# Designing a minibinder against a Micrococcales STAS domain-containing protein

Target sequence: MPNTVAADPTLPLPERGHVWLDESDPALLLMSGEVDVAVVEELRDRLGVESARGTDLAAALPQVRAVDMSAVTFADSSAVGLLAGLVMALQPAGERLAVRGIGPAVETLLEVTGLLPHLAVEG

Starting binder, 86 residues: MDDERVRKFIKQLDAIFALLFDNPDFQYEIFGSPPFAEDPEEFRKNLKKRIKRFVKLVKEGAKDSPELKEAFEEVEEKYPDFLEED

Computed backbone of the complex, before any changes:
């Protein structure tokens, strides 16, 4: 039996995280999977930014007003840093970052970091 | 709740505790000032309540799986101070 011809891998696919701008709504940032330092650094590289600090990434995303996290299964301090940078980028205009689809795990993380009260949480 | 979702919740709980233990001034580190910490006593009270709620959710989800129960206990052993009641 050839070991290279399994039609489907029997192993679970890795749940690779991704962060990207919606193609039809440039104000919407989408997140999925496990959003960690590697994912945030990939975003840095795609934006052509030299730093993965949230404020530096947010400066390259000035159009973003909302984040959809409905497909996020894990988020660490790197993801929080990005969200915080987006929040801070909107403060001078008196605007709040909208966030959609947060589950209990992400909600707890956002509460722990003190970020949740500064978000417009949408269903 | 299915076991895969509970497994991810355990991983998320571990990451939350690592943040709190490894970054004691995380609000200053992330935001550069305390404008996101309005009232320290109320923040601390809400933090304890929210962590306790999430720990209860994870523990309940893991109760019928020896694998998940052991995984939760491993997190518990690393961070005993946050699992104490009150």

The site on this STAS domain-containing protein includes loop residues Thr73 to Ala75, a helix bearing Ala84 and Met88, and the stretch from Pro104 to His118. The binder meets it with three helices and a loop. All structures here are computed, and each effect reflects how a model rates the predicted interface rather than any measurement.

Every step mutates the current lead, initially the starting binder, and is judged against it. Mutations are always in the binder, and the residues they touch are the target's.

## The three helices

Q: Binder Phe9 in helix 1 rests on target Pro104 and Ala105, and Leu47 in helix 3 on Val112. What does F9Y + L47F do?

A: The pair ranks worse and is dropped. The model cannot place this variant reliably, so its contacts are unknown. An added hydroxyl or a bulkier ring might fit these nonpolar spots poorly.

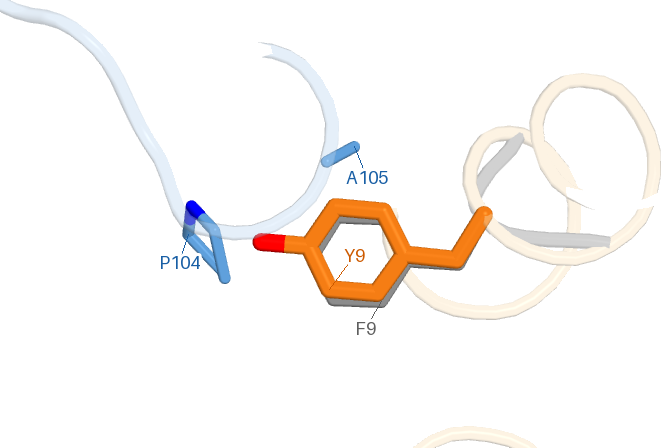
F9Y laid onto the earlier pose near target Pro104 and Ala105, with the old side chain gray, the new one orange and target residues blue. Here and below, any dashes link polar atoms that lie close in one sampled model; some don't hold up in repeat predictions, and the text doesn't count them.

Q: Binder Phe31 in helix 2 lies against target Ala84 and Leu115. How does F31M fare?

A: It outperforms in silico and becomes the current lead. Met31 meets target Gly114 and Leu115, the pose shifts, and binder Gln12 leaves Phe74. A flexible hydrophobic chain may let the binder settle better than a rigid ring does.

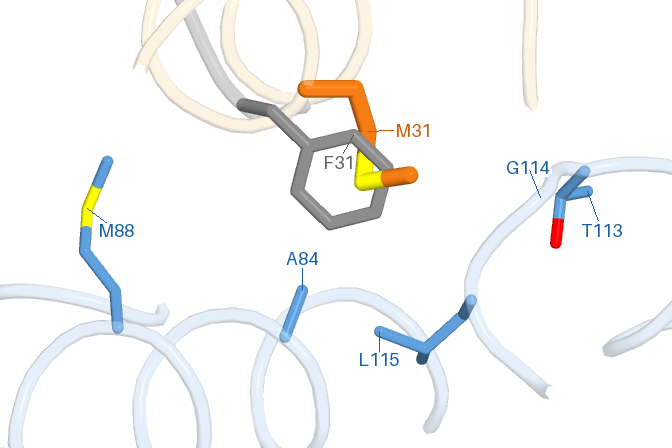
F31M beside target Ala84, Gly114 and Leu115.

Q: Binder Ile16 in helix 1 contacts target Leu109 and Val112, while Phe43 in helix 3 grazes Thr113. What follows from I16L + F43Y?

A: The pair is predicted to be beneficial and is kept. Leu16 has the same partners, while Tyr43 packs against target Thr113 and hydrogen-bonds to its backbone. Binder Ala15 also reaches Asp76, and Pro35 reaches His118. The new hydrogen bond is a plausible cause, though neither mutation is tested alone.

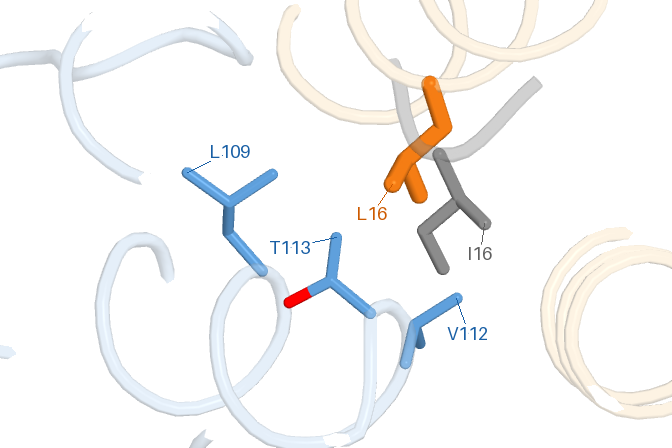
I16L with target Leu109, Val112 and Thr113.

Q: In helix 1, binder Lys8 skims target Ala105. Gln12 touches Phe74, Ala105 and Leu109 and hydrogen-bonds to the Ala75 backbone. What about K8N + Q12I?

A: This ranks better and becomes the current lead. Asn8 still only skims target Ala105, and Ile12 keeps Ala105 and Leu109 without the hydrogen bond. These nonpolar neighbors may suit a hydrocarbon better than an amide.

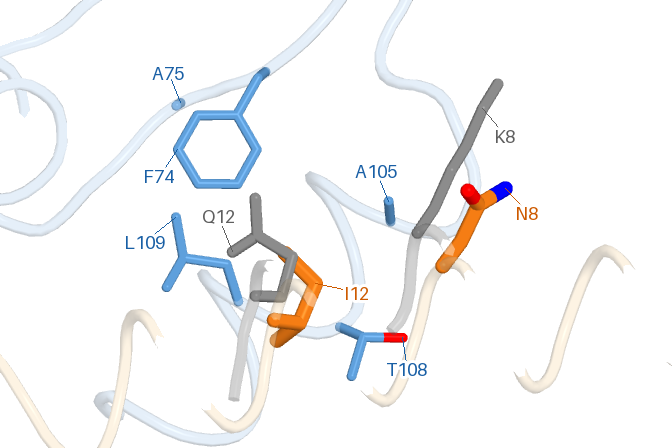
K8N + Q12I near target Phe74, Ala75, Ala105 and Leu109.

Q: Binder Gln27 in helix 2 brushes target Ser77, Ser78 and Gly81. What is the effect of Q27E?

A: It is predicted to be harmful and is set aside. Glu27 has no lasting contact, and binder Phe26 leaves target Ala52 and Arg53. The added charge may shift helix 2 in this background, but such faint original contacts explain little.

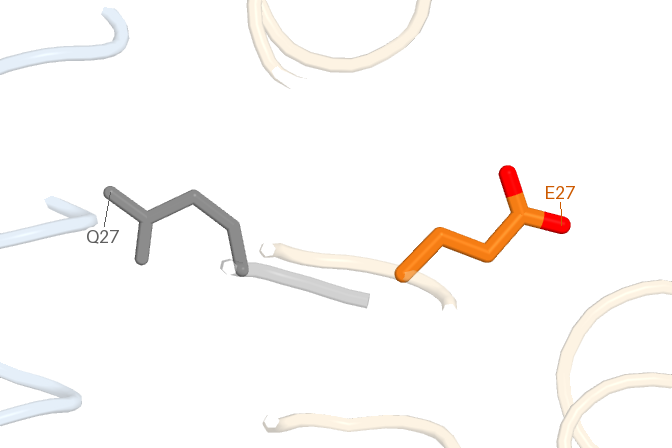
Q27E with the old binder laid onto the new pose and no target residue near enough to draw.

## The loop and its flanking helices

Q: Binder Leu19 in helix 1 touches target Ser77, and Phe26 in helix 2 touches Ala52 and Arg53. In the loop, Ser33 grazes Met88, and Pro35 meets Gln91 and His118. How does L19H + F26E + S33K + P35I rank?

A: It ranks far worse and is discarded. No dependable pose emerges. Replacing two hydrophobic contact residues with polar ones could be costly, but the four effects cannot be separated.

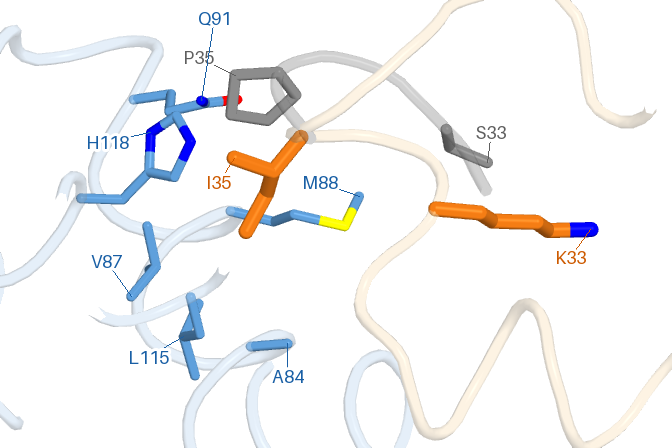
S33K and P35I near target Met88, Gln91 and His118.

Q: In helix 1, binder Lys11 rests on target Phe74, while Arg5 and Ala15 lightly touch Pro104 and Phe74, respectively. Gln27 still brushes Ser77, Ser78 and Gly81. What does R5V + K11R + A15D + Q27E do?

A: The set is predicted to stabilize the complex, and all four are carried forward. Val5 packs against target Pro104, and Arg11 keeps Phe74 while forming a salt bridge with Glu34. Asp15 hydrogen-bonds to the side chain and backbone of Ser77, despite the like charge of nearby Asp76. Binder Asn8 gains Phe74 and a hydrogen bond to the Thr73 backbone, though Leu16 loses Leu109 and Leu19 loosens from Ser77.

This polar network probably outweighs the repulsion. Glu27, unfavorable alone, makes only faint contacts and may be a passenger.

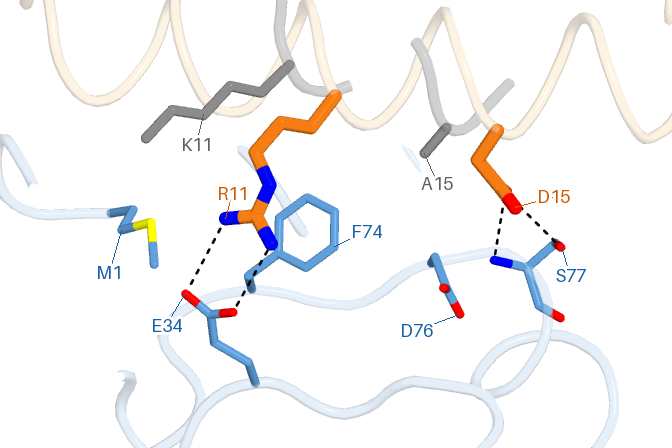
K11R and A15D with target Glu34, Phe74, Asp76 and Ser77.

Q: Binder Glu4 in helix 1 has no steady partner, and Pro35 meets target Gln91 and His118. In helix 3, Leu47 and Arg50 pack against Val112, with Arg50 also hydrogen-bonding to its backbone. What comes of E4Q + P35K + L47M + R50N?

A: The variant underperforms in silico by a wide margin and is dropped. Asn50 preserves both interactions and Gln4 stays free, but Lys35 disengages and Met47 only brushes target Val112 and Thr113. Binder Phe26 also loses its partners. Looser packing at several places is the likely cost.

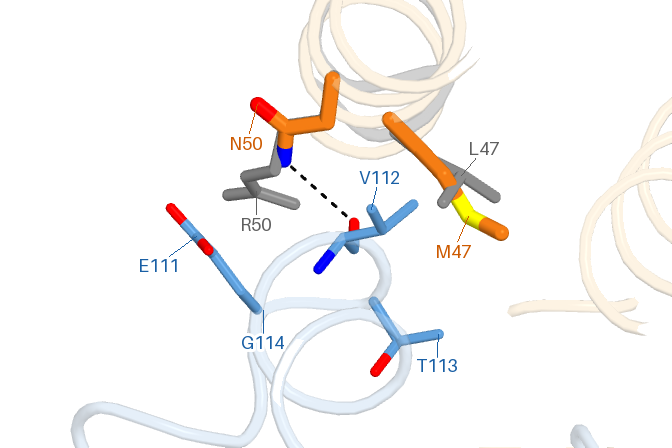
L47M and R50N near target Val112 and Thr113.

Q: With binder Pro35 still against target Gln91 and His118, what does P35I do alone?

A: It ranks worse, so proline stays. Ile35 reaches target Val87, Met88 and Gln91 and makes a backbone hydrogen bond to His118. However, binder Phe26 loses Ala52 and Arg53, and Ile30 loses Gly54. Proline's rigid ring may help position the neighboring helix 2.

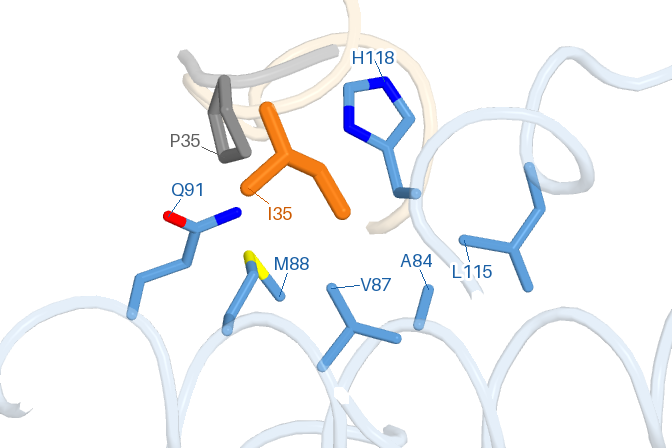
P35I among target Val87, Met88, Gln91 and His118.

Q: Binder Asn8 and Arg11 flank target Phe74, bonding to the Thr73 backbone and Glu34, respectively. In helix 3, Ile51 grazes Val112, and Phe54 covers Thr108 and Val112. How does N8E + R11A + I51M + F54Q fare?

A: It is predicted to be deleterious and is not kept. Glu8 moves to target Ala105, and Ala11 only skims Phe74, while Met51 and Gln54 retain the old partners. Losing the hydrogen bond and salt bridge may matter, as may putting an amide against nonpolar Val112.

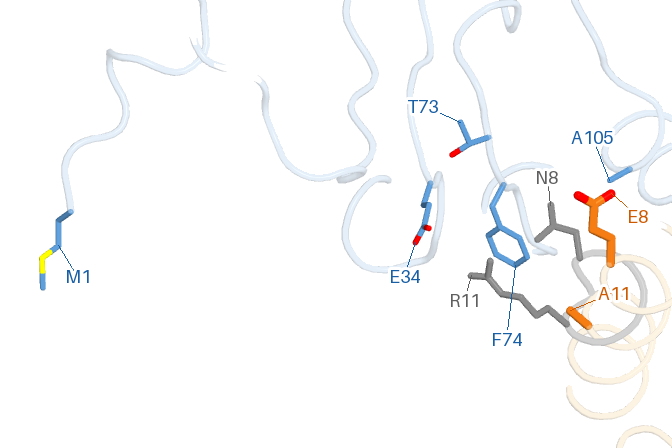
N8E and R11A near target Glu34, Thr73, Phe74 and Ala105.

Q: Binder Tyr28 in helix 2 has no steady partner, and Pro34 in the loop grazes target Met88. What about Y28T + P34E?

A: The pair is predicted to be neutral, and the current lead stands. Binder Thr28 stays free and binder Glu34 still grazes target Met88, which fits with both positions being peripheral.

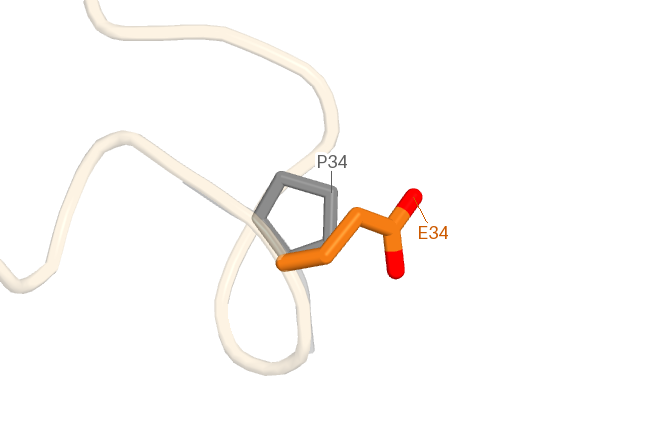
P34E, with no target residue near enough to draw.

Q: Binder Pro35 meets target Gln91 and His118, while loop residue Glu38 makes no lasting contact. What does P35I + E38M do?

A: It underperforms in silico and is dropped. Met38 finds no partner. Ile35 contacts target Val87, Met88 and Gln91, while binder Phe26 loses Ala52, Arg53 and Gly81, much as with P35I alone.

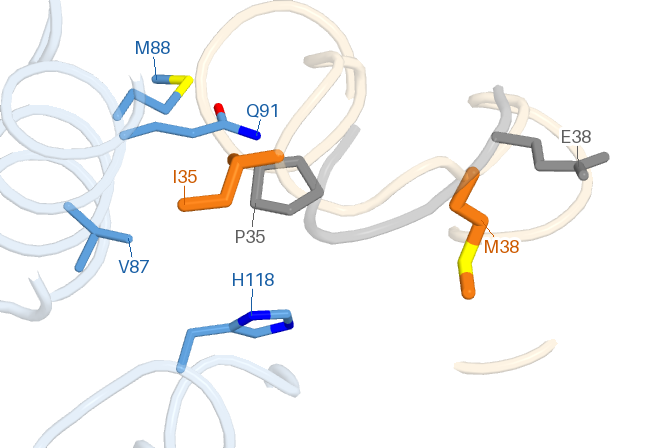
P35I + E38M with target Val87, Met88, Gln91 and His118.

Q: Binder Leu19 now only brushes target Ser77, and Ile30 in helix 2 nestles against Gly54, Thr55, Ala84 and Met88. What follows from L19F + I30E?

A: The pair is predicted to destabilize the complex greatly and is discarded. Phe19 adds no contact, and Glu30 merely grazes target Arg53. Binder Leu16 and Phe26 lose packing too. A carboxylate probably suits isoleucine's largely nonpolar niche poorly.

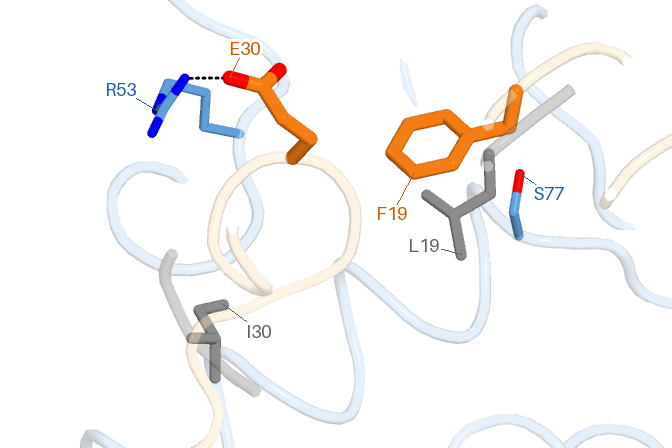
L19F + I30E near target Arg53 and Ser77, with the old binder laid onto the new pose.

Q: Binder Phe9 now lies on target Ala105 and Thr108, and Pro35 on Gln91 and His118. How does F9L + P35I rank?

A: It ranks about the same, leaving the current lead in place. Leu9 keeps both partners. Ile35 contacts target Ala84, Val87, Met88 and His118, while binder Phe26 again disengages. Leu9 may offset the cost of P35I, but the contacts do not show how.

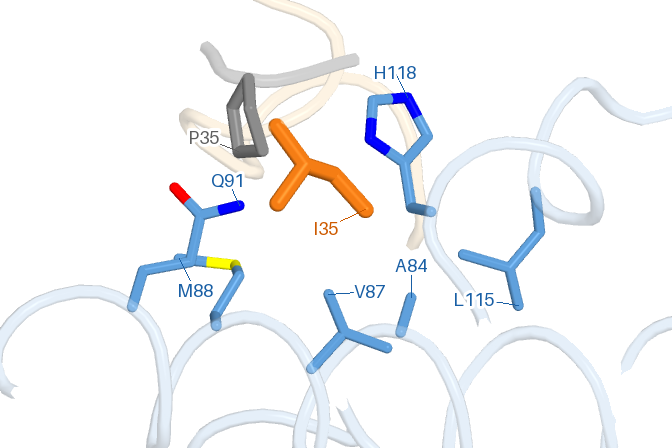
P35I beside target Ala84, Val87, Met88 and His118.

Q: Binder Glu4 is free, Asn8 holds target Thr73 and Phe74, Ile30 sits against Gly54, Thr55, Ala84 and Met88, and Pro35 meets Gln91 and His118. What does E4D + N8F + I30E + P35Q do?

A: The set is predicted to be harmful and is not adopted. Asp4 stays free, and Phe8 trades the hydrogen bond for packing on target Phe74, Ala105 and Val106. Glu30 keeps only Thr55 and Met88, while Gln35 touches Met88 and makes a backbone hydrogen bond to Gln91. Charge at binder position 30 is again one suspect.

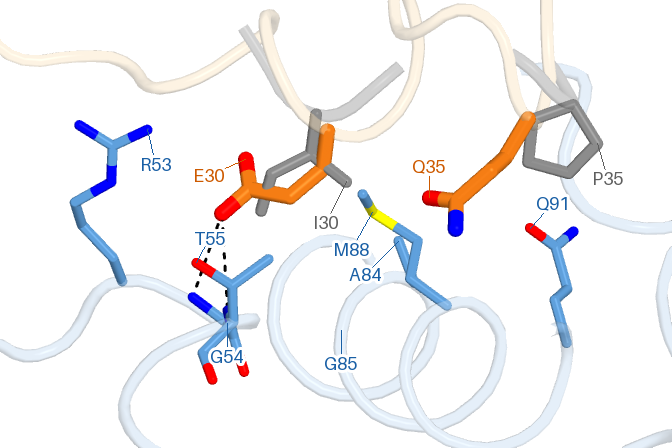
I30E and P35Q near target Thr55, Ala84, Met88 and Gln91.

Q: Next to binder Pro35, which touches target Gln91 and His118, Phe36 spans Ala84, Val87, Met88, Leu115 and His118. What is the effect of P35M + F36L?

A: The pair ranks worse and is dropped. Met35 touches only target Met88, Leu36 only His118, and helix 2 loses contacts. Leucine is probably too small to cover this hydrophobic patch.

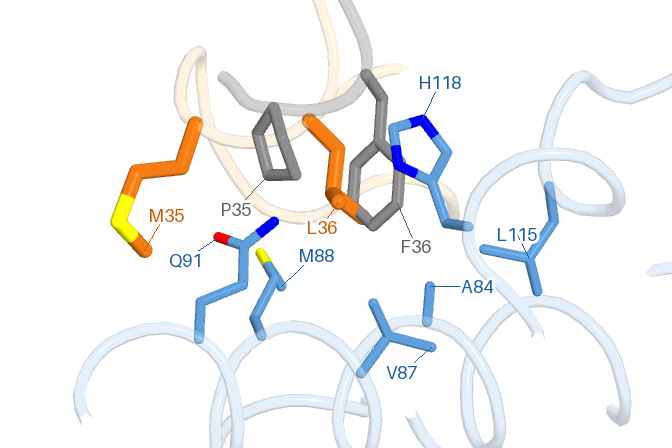
P35M + F36L with target Val87, Met88, Leu115 and His118.

Q: Binder loop residues Ser33 and Pro34 both graze target Met88. How does S33Q + P34N fare?

A: It is predicted to be deleterious and is not kept. Both replacements still graze target Met88, so local contacts do not explain the result. Binder Phe26 loses its partners, perhaps through a change in loop shape.

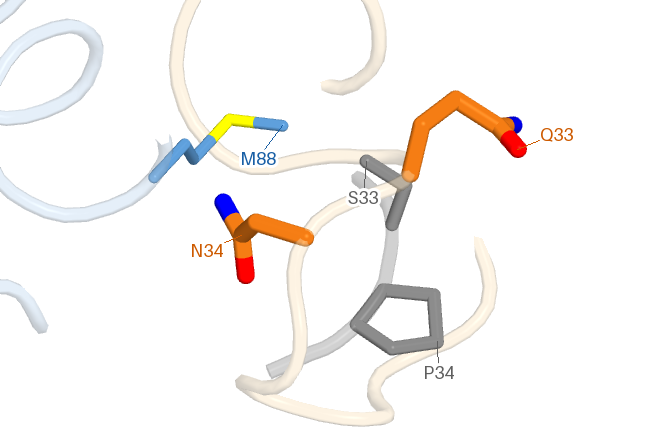
S33Q + P34N near target Met88.

## The whole interface

The best design carries R5V + K8N + K11R + Q12I + A15D + I16L + Q27E + F31M + F43Y. It ranks far better than the start, with a confidently predicted interface.

Final sequence: MDDEVVRNFIRILDDLFALLFDNPDFEYEIMGSPPFAEDPEEYRKNLKKRIKRFVKLVKEGAKDSPELKEAFEEVEEKYPDFLEED

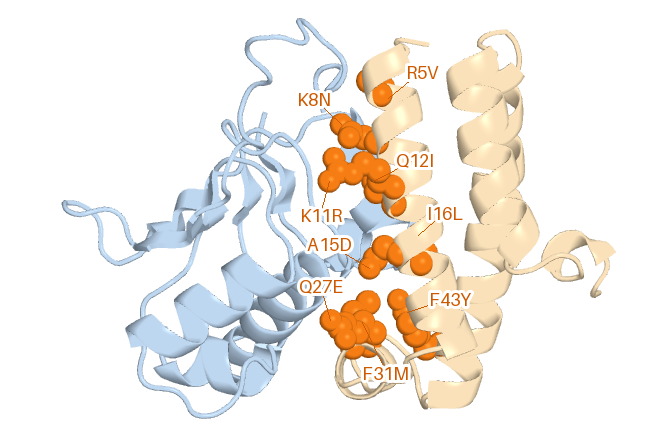
The final complex, with the target pale blue, the binder pale orange and side chains that differ from the start as orange spheres.

The predictions favor hydrophobic binder residues along the target's Pro104 to Leu115 stretch: Val5, Phe9, Ile12, Leu16, Leu47 and Phe54, with flexible Met31 at Leu115. Around target Ala84 and Met88, they favor branched Ile30 and aromatic Phe36, with Pro35 alongside and Phe26 against Ala52 and Arg53.

Polar binder groups are favored where they find partners: Asn8 with the target's Thr73 backbone, Arg11 with Glu34, Asp15 with Ser77, and Tyr43 and Arg50 with the Thr113 and Val112 backbones. Most of these preferences are inferred from combined mutations.

The predictions argue against charge at binder position 30, shrinking Phe36 and replacing Pro35. They also discourage extra loop contacts that come at the expense of helix 2's packing on the target.